Researcher: The site on bacterial 50S ribosomal protein L33 mixes exposed aromatic rings with arginines and lysines. An antibody has to cover greasy surface while accommodating positive charges that are costly to take out of water.

The target sequence is: MKFYNLKTRSHVEVPDSDMQKKKMVRKTKNGTQTRYALVANHQGSKLFKFVSEADYKAANCKEVS

The starting antibody Fv is: VH: QVQLVQSGAEVKKPGASVKVSCKASGYTFDSDLIHWVRQAPGQGLEWMGRILVVLGNTKYAPRLQDRVTMTRDTSTSTVYMELSSLRSEDTAVYYCAREIYGHGLLMDVWGQGTTVTVSS VL: DVVMTQSPLSLPVTLGQPASISCKSSQSVSPNLDFNSLNWFQQRPGQSPRRLIYKISNRDSGVPDRFSGSGSGTDFTLKISRVEAEDVGVYYCMQAGSPHDTFGQGTRLEIK

Modeller: Every structure and binding outcome here is a computed prediction, not a measurement. Antibody residues carry VH or VL and are numbered sequentially along each chain; residues without a prefix are the target's. Each variant is built on, and compared with, the best design so far, called the reference.

Researcher: VH Y101 lies against Y4 and F48 and hydrogen-bonds to the Y4 backbone, VH G102 grazes Y4 and H11, and VL D101 forms a salt bridge with R9. Would I regret ordering VH Y101->L/VH G102->L/VL D101->E?

Modeller: Probably; predicted binding gets worse. No reliable pose emerges. Leucine cannot make the tyrosine's side-chain hydrogen bond, which may contribute.

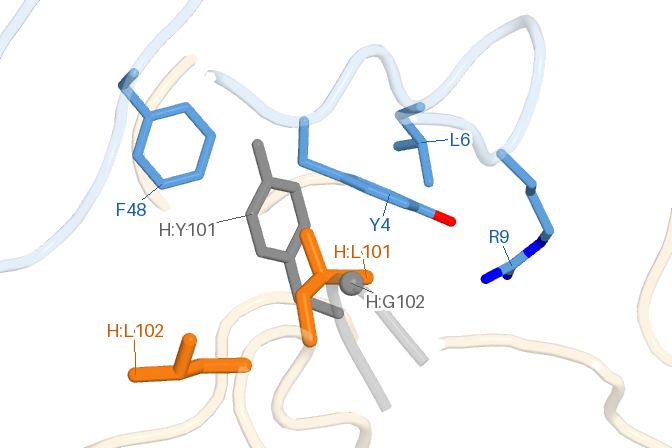
VH Y101->L/VH G102->L near Y4, L6, R9 and F48, with old side chains gray, new ones orange and target residues blue. The close-ups each come from a single predicted structure, whose polar contacts are dashed; a bond that most other predictions lack is treated as absent in the text.

Researcher: VH E99 also forms a salt bridge with R9, and VL L33 brushes T8. What consequence does VH E99->D/VH Y101->I/VL L33->F have, again replacing the tyrosine beside Y4?

Modeller: Predicted binding becomes much weaker, and the pose is uncertain. The shorter acid may reach R9 poorly, while isoleucine lacks both ring and hydroxyl.

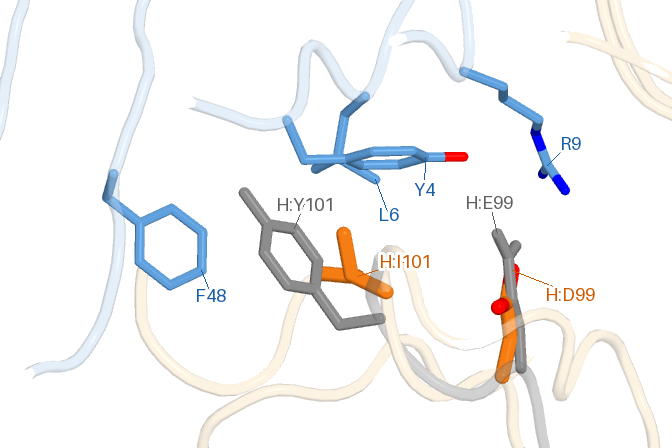
VH Y101->I/VH E99->D beside Y4, L6, R9 and F48.

Researcher: VL F35 rests against Y4 and R9. How would binding shift with VH Y101->V/VL L33->Y/VL F35->L?

Modeller: It is predicted to weaken. The new contacts are unresolved, but removing two aromatic neighbours of Y4 is a plausible cost.

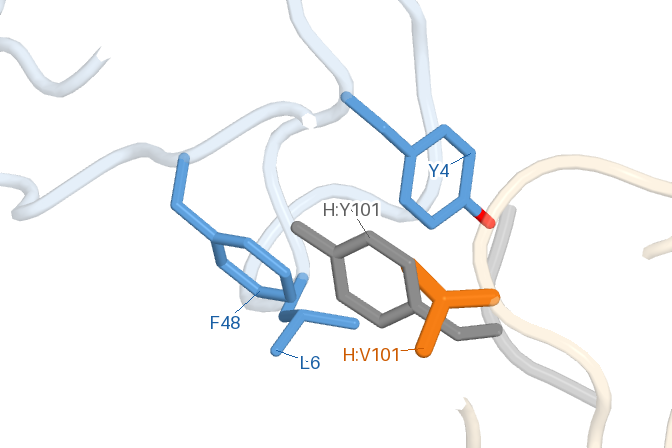
VH Y101->V with Y4, L6 and F48.

Researcher: VH S31 contacts F50, VH L106 skims R9, and VL D34 hydrogen-bonds to the backbone and side chain of H11. What's the effect of VH S31->G/VH L106->P/VL D34->S?

Modeller: Neutral, roughly, in the prediction, so the reference stays. Glycine only grazes F50, proline skims R9, and serine brushes R9 and S10. The H11 bonds disappear, suggesting that they contribute little or that their loss is offset.

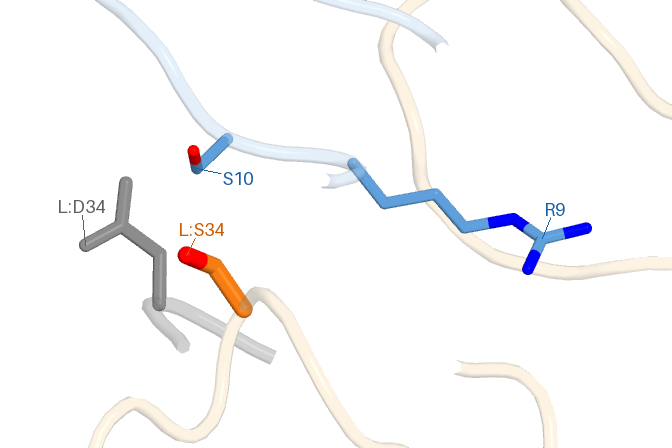
VL D34->S near R9 and S10, with the old binder laid onto the new pose.

Researcher: VL G97 lightly touches R9, which VH E99 and VL F35 also contact. I'm thinking about VH E99->T/VL F35->N/VL G97->L. Worth it?

Modeller: Probably not; binding is predicted to fall sharply. There is no dependable pose, though losing an acidic partner for R9 could be part of the reason.

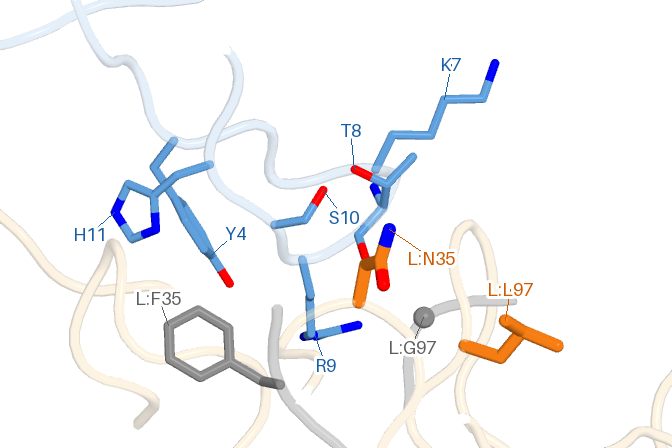
VL F35->N/VL G97->L near Y4, R9 and H11, with the variant laid onto the earlier design's pose.

Researcher: If the binder carried VL F35->Y/VL G97->E/VL D101->Y, all at positions touching R9, would binding get stronger?

Modeller: No, it is expected to weaken instead. The placement is uncertain; perhaps the new acid cannot substitute for the salt bridge from VL D101.

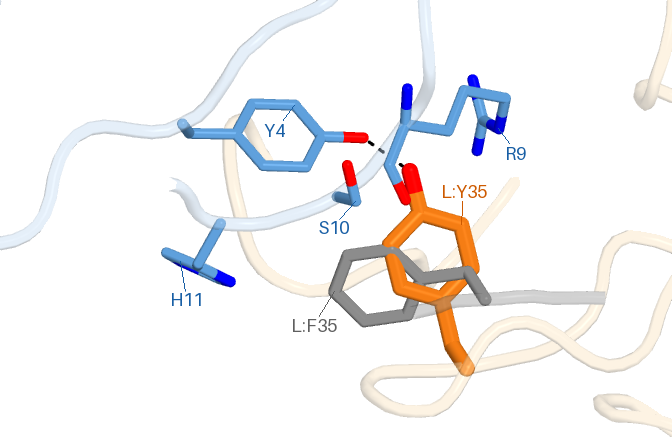
VL F35->Y with Y4, R9, S10 and H11.

Researcher: VH T28 just reaches R35, VH L52 sits against F48, and VH V54 covers F48 and F50. Is VH T28->D/VH L52->F/VH V54->P something I'd regret ordering?

Modeller: No, predicted binding improves greatly, and this becomes the reference. In CDR-H1, VH D28 forms a salt bridge with R35, and VH S31 gains a hydrogen bond to it as VH D30 loses its bridge there. In CDR-H2, VH F52 spans L6 and F48, while VH P54 keeps both phenylalanine contacts and adds a backbone hydrogen bond to R26. Charge pairing, wider hydrophobic coverage and a stiffer loop may all help, but their shares cannot be separated.

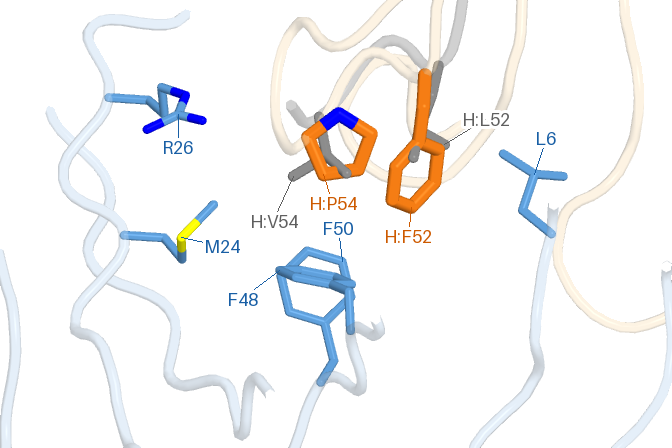
VH V54->P/VH L52->F among L6, M24, R26, F48 and F50.

Researcher: Now VL F35 only skims T8, R9 and S10, and VL S98 grazes K7. What does VH P54->A/VL F35->A/VL S98->L do to binding, with the proline beside R26 replaced too?

Modeller: Computed binding becomes weaker. VH A54 still contacts F48 and F50 but lacks the R26 bond, and VH S31 loses its bond to R35. VL A35 remains marginal, and VL L98 makes no lasting contact. Proline may hold the backbone in a shape that suits R26.

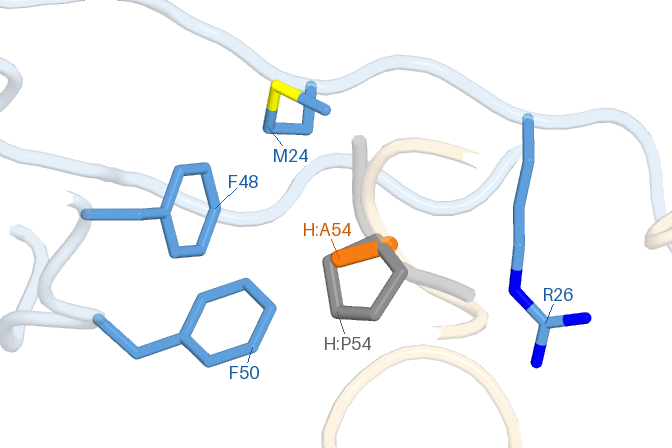
VH P54->A with M24, R26, F48 and F50.

Researcher: VH H103 brushes Y4, and VL A96 sits against R9. How would binding shift under VH P54->L/VH H103->M/VL A96->W?

Modeller: It would likely weaken a great deal, according to the prediction. With no trustworthy pose, losing the proline and crowding R9 with tryptophan are only candidate explanations.

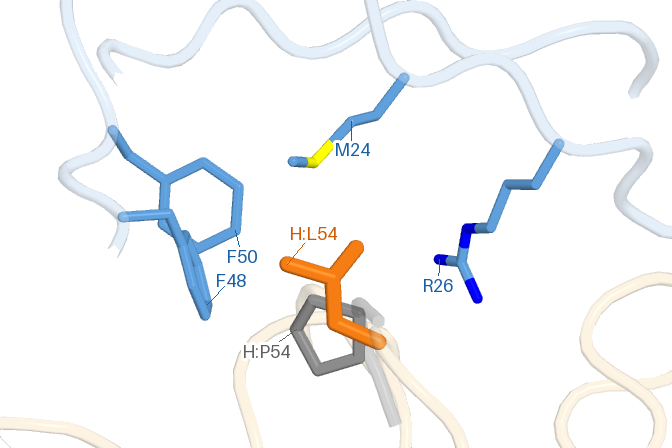
VH P54->L beside M24, R26, F48 and F50.

Researcher: VH R50 touches L6 but sits near the like charge of R9. VH L55 rests on F48, and VH Y101 now lies against Y4 and bonds to the F48 backbone. What's the effect of VH R50->M/VH L55->D/VH Y101->L?

Modeller: Strongly negative, as modelled, with no settled pose. Any relief from repulsion may be outweighed by putting an acid against F48 and removing the tyrosine.

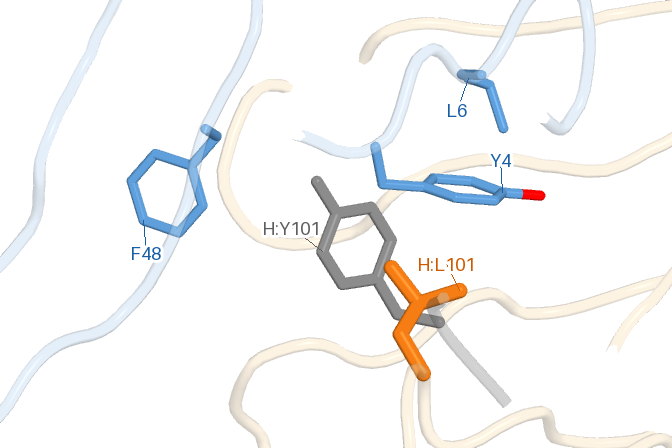
VH Y101->L near Y4, L6 and F48.

Researcher: VH P54->Y/VH L55->I/VL F35->Y changes two neighbours of F48 and the ring skimming R9. Worth it?

Modeller: Probably not; a large drop is predicted. VH Y54 contacts M24, R35, F48 and F50, VH I55 keeps F48, and VL Y35 settles against R9 and S10. But the backbone bond to R26 and the VH S31 bond to R35 are gone, and the extra contact apparently does not compensate.

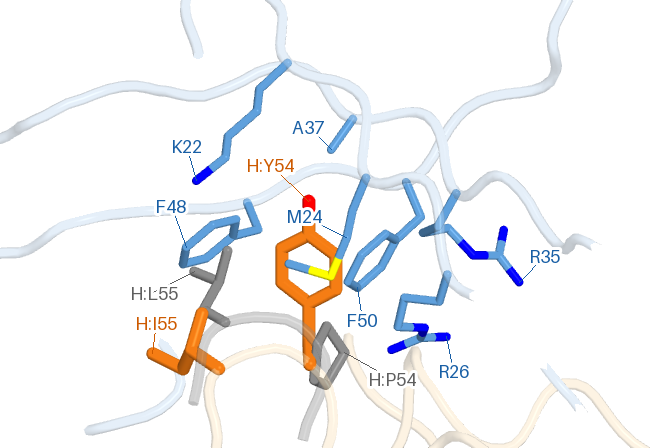
VH P54->Y/VH L55->I among M24, R26, R35, F48 and F50.

Researcher: Would VH L55->Q/VH E99->V/VH G102->E strengthen binding? It replaces an F48 contact, an R9 salt bridge and the glycine near Y4 and H11.

Modeller: No, predicted binding is far weaker. The geometry is unresolved, but a polar group may suit F48 poorly, and the relocated acid may not serve R9.

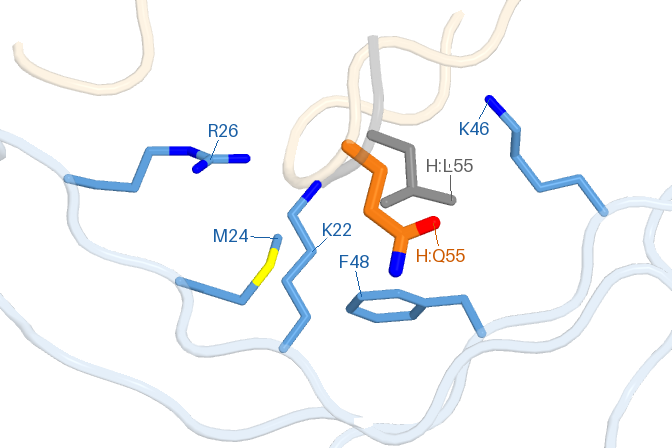
VH L55->Q near M24, K46 and F48, with the variant laid onto the earlier design's pose.

Researcher: VL D34 no longer has a steady contact. Would I regret VH P54->L/VH L55->W/VL D34->I, which also enlarges two residues on F48?

Modeller: Probably; modelled binding gets worse. VH L54 touches M24 and F48 but gives up F50 and the R26 bond. VH W55 lies against K46 and F48, VL I34 stays free, and the VH S31 bond to R35 is lost again. The added bulk may displace the loop.

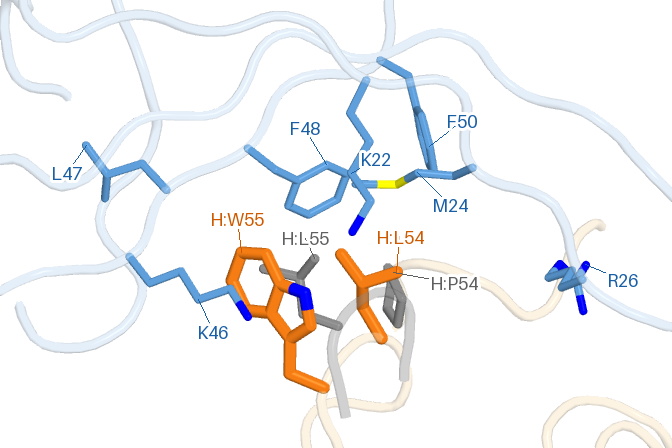
VH L55->W/VH P54->L with M24, R26, K46, F48 and F50.

Researcher: Neither VH N57 nor VL L33 holds a lasting contact, and VL F35 only skims T8, R9 and S10. What consequence does VH N57->D/VL L33->P/VL F35->A have?

Modeller: Predicted binding becomes stronger, making this the reference. VH D57 forms a salt bridge with K46, while neither new VL residue steadily touches the target. The bridge is the likeliest reason, although indirect effects from CDR-L1 remain possible.

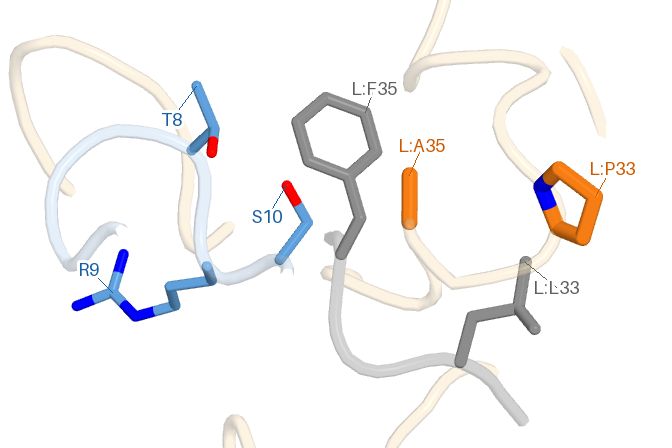
VL F35->A/VL L33->P with T8, R9 and S10.

Researcher: VH L33 contacts L6, and VH E99 still pairs with R9. VH Y101 now touches Y4 and L6 and bonds to the backbones of Y4 and F48. How would VH L33->V/VH E99->S/VH Y101->L shift binding?

Modeller: It is expected to weaken greatly. No clear pose results, plausibly because a salt bridge and the tyrosine's hydrogen bonds are removed together.

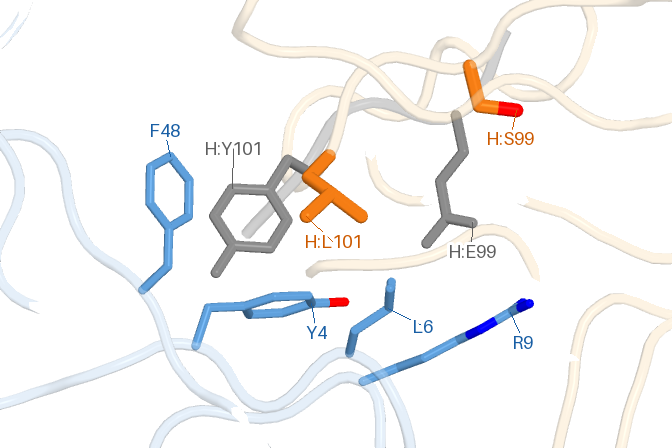
VH Y101->L/VH E99->S beside Y4, L6, R9 and F48.

Researcher: Here VH R50 grazes L6, VH L106 rests against R9, and VL S98 has no stable contact. Briefly, what's the effect of VH R50->G/VH L106->R/VL S98->A?

Modeller: Strongly negative in the prediction. VH R106 puts a positive charge beside R9, while the glycine and alanine make no steady contact. The hydrogen bonds from VH P54 to R26 and from VH T74 to K27 also vanish. Repulsion is a likely contributor, though the glycine could also loosen the binder.

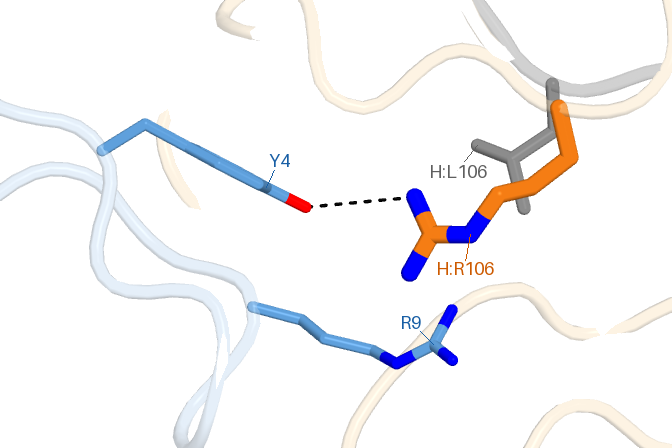
VH L106->R near Y4 and R9, with the old binder laid onto the new pose.

Researcher: Consider VH P54->K/VH D57->E/VH Y101->W, replacing partners of R26, K46 and Y4 respectively. Worth it?

Modeller: Probably not; binding is predicted to fall steeply, without a reliable pose. Lysine may repel R26, and tryptophan lacks the tyrosine's hydroxyl. The longer acid cannot be judged separately.

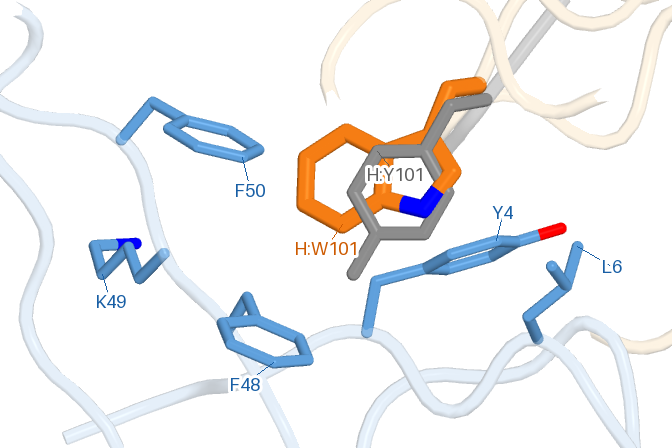
VH Y101->W among Y4, L6, F48, K49 and F50.

Researcher: Which design comes out best overall?

Modeller: The one combining VH T28->D/VH L52->F/VH V54->P with VH N57->D/VL L33->P/VL F35->A. It is predicted to bind far better than the start, with moderate confidence in its interface.

Its sequence is: VH: QVQLVQSGAEVKKPGASVKVSCKASGYDFDSDLIHWVRQAPGQGLEWMGRIFVPLGDTKYAPRLQDRVTMTRDTSTSTVYMELSSLRSEDTAVYYCAREIYGHGLLMDVWGQGTTVTVSS VL: DVVMTQSPLSLPVTLGQPASISCKSSQSVSPNPDANSLNWFQQRPGQSPRRLIYKISNRDSGVPDRFSGSGSGTDFTLKISRVEAEDVGVYYCMQAGSPHDTFGQGTRLEIK

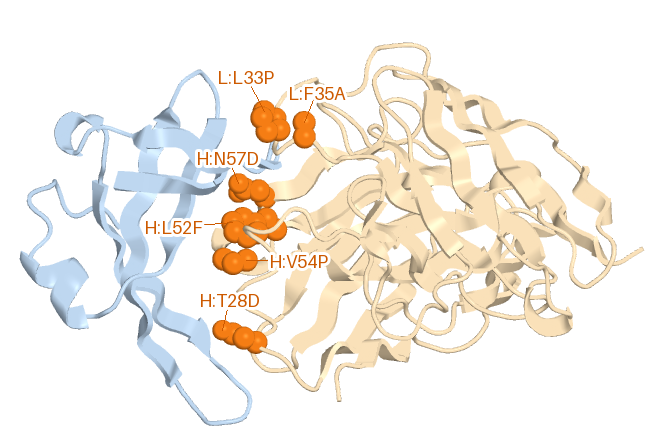
The whole final complex, with the target pale blue, the binder pale orange and side chains that differ from the start as orange spheres.

Researcher: What does this target want from a binder?

Modeller: The predictions favor an interface carried mostly by VH, with a hydrophobic centre. VH L33, VH F52, VH P54 and VH L55 cover L6, F48 and F50 between them, and the proline's backbone bonds to R26. VH Y101 supplies a ring against Y4 and L6, plus hydrogen bonds to the target backbone.

Around that centre they favor acids facing the positive residues: VH D28 for R35, VH D30 for R26, VH D57 for K46, and both VH E99 and VL D101 for R9. The original CDR-L1 contacts appear dispensable.

They disfavor replacing VH Y101, VH E99 or VH P54, putting polar side chains at VH position 55, and adding positive charge beside R9. Because every variant changes several residues, each of these single-position preferences remains an inference.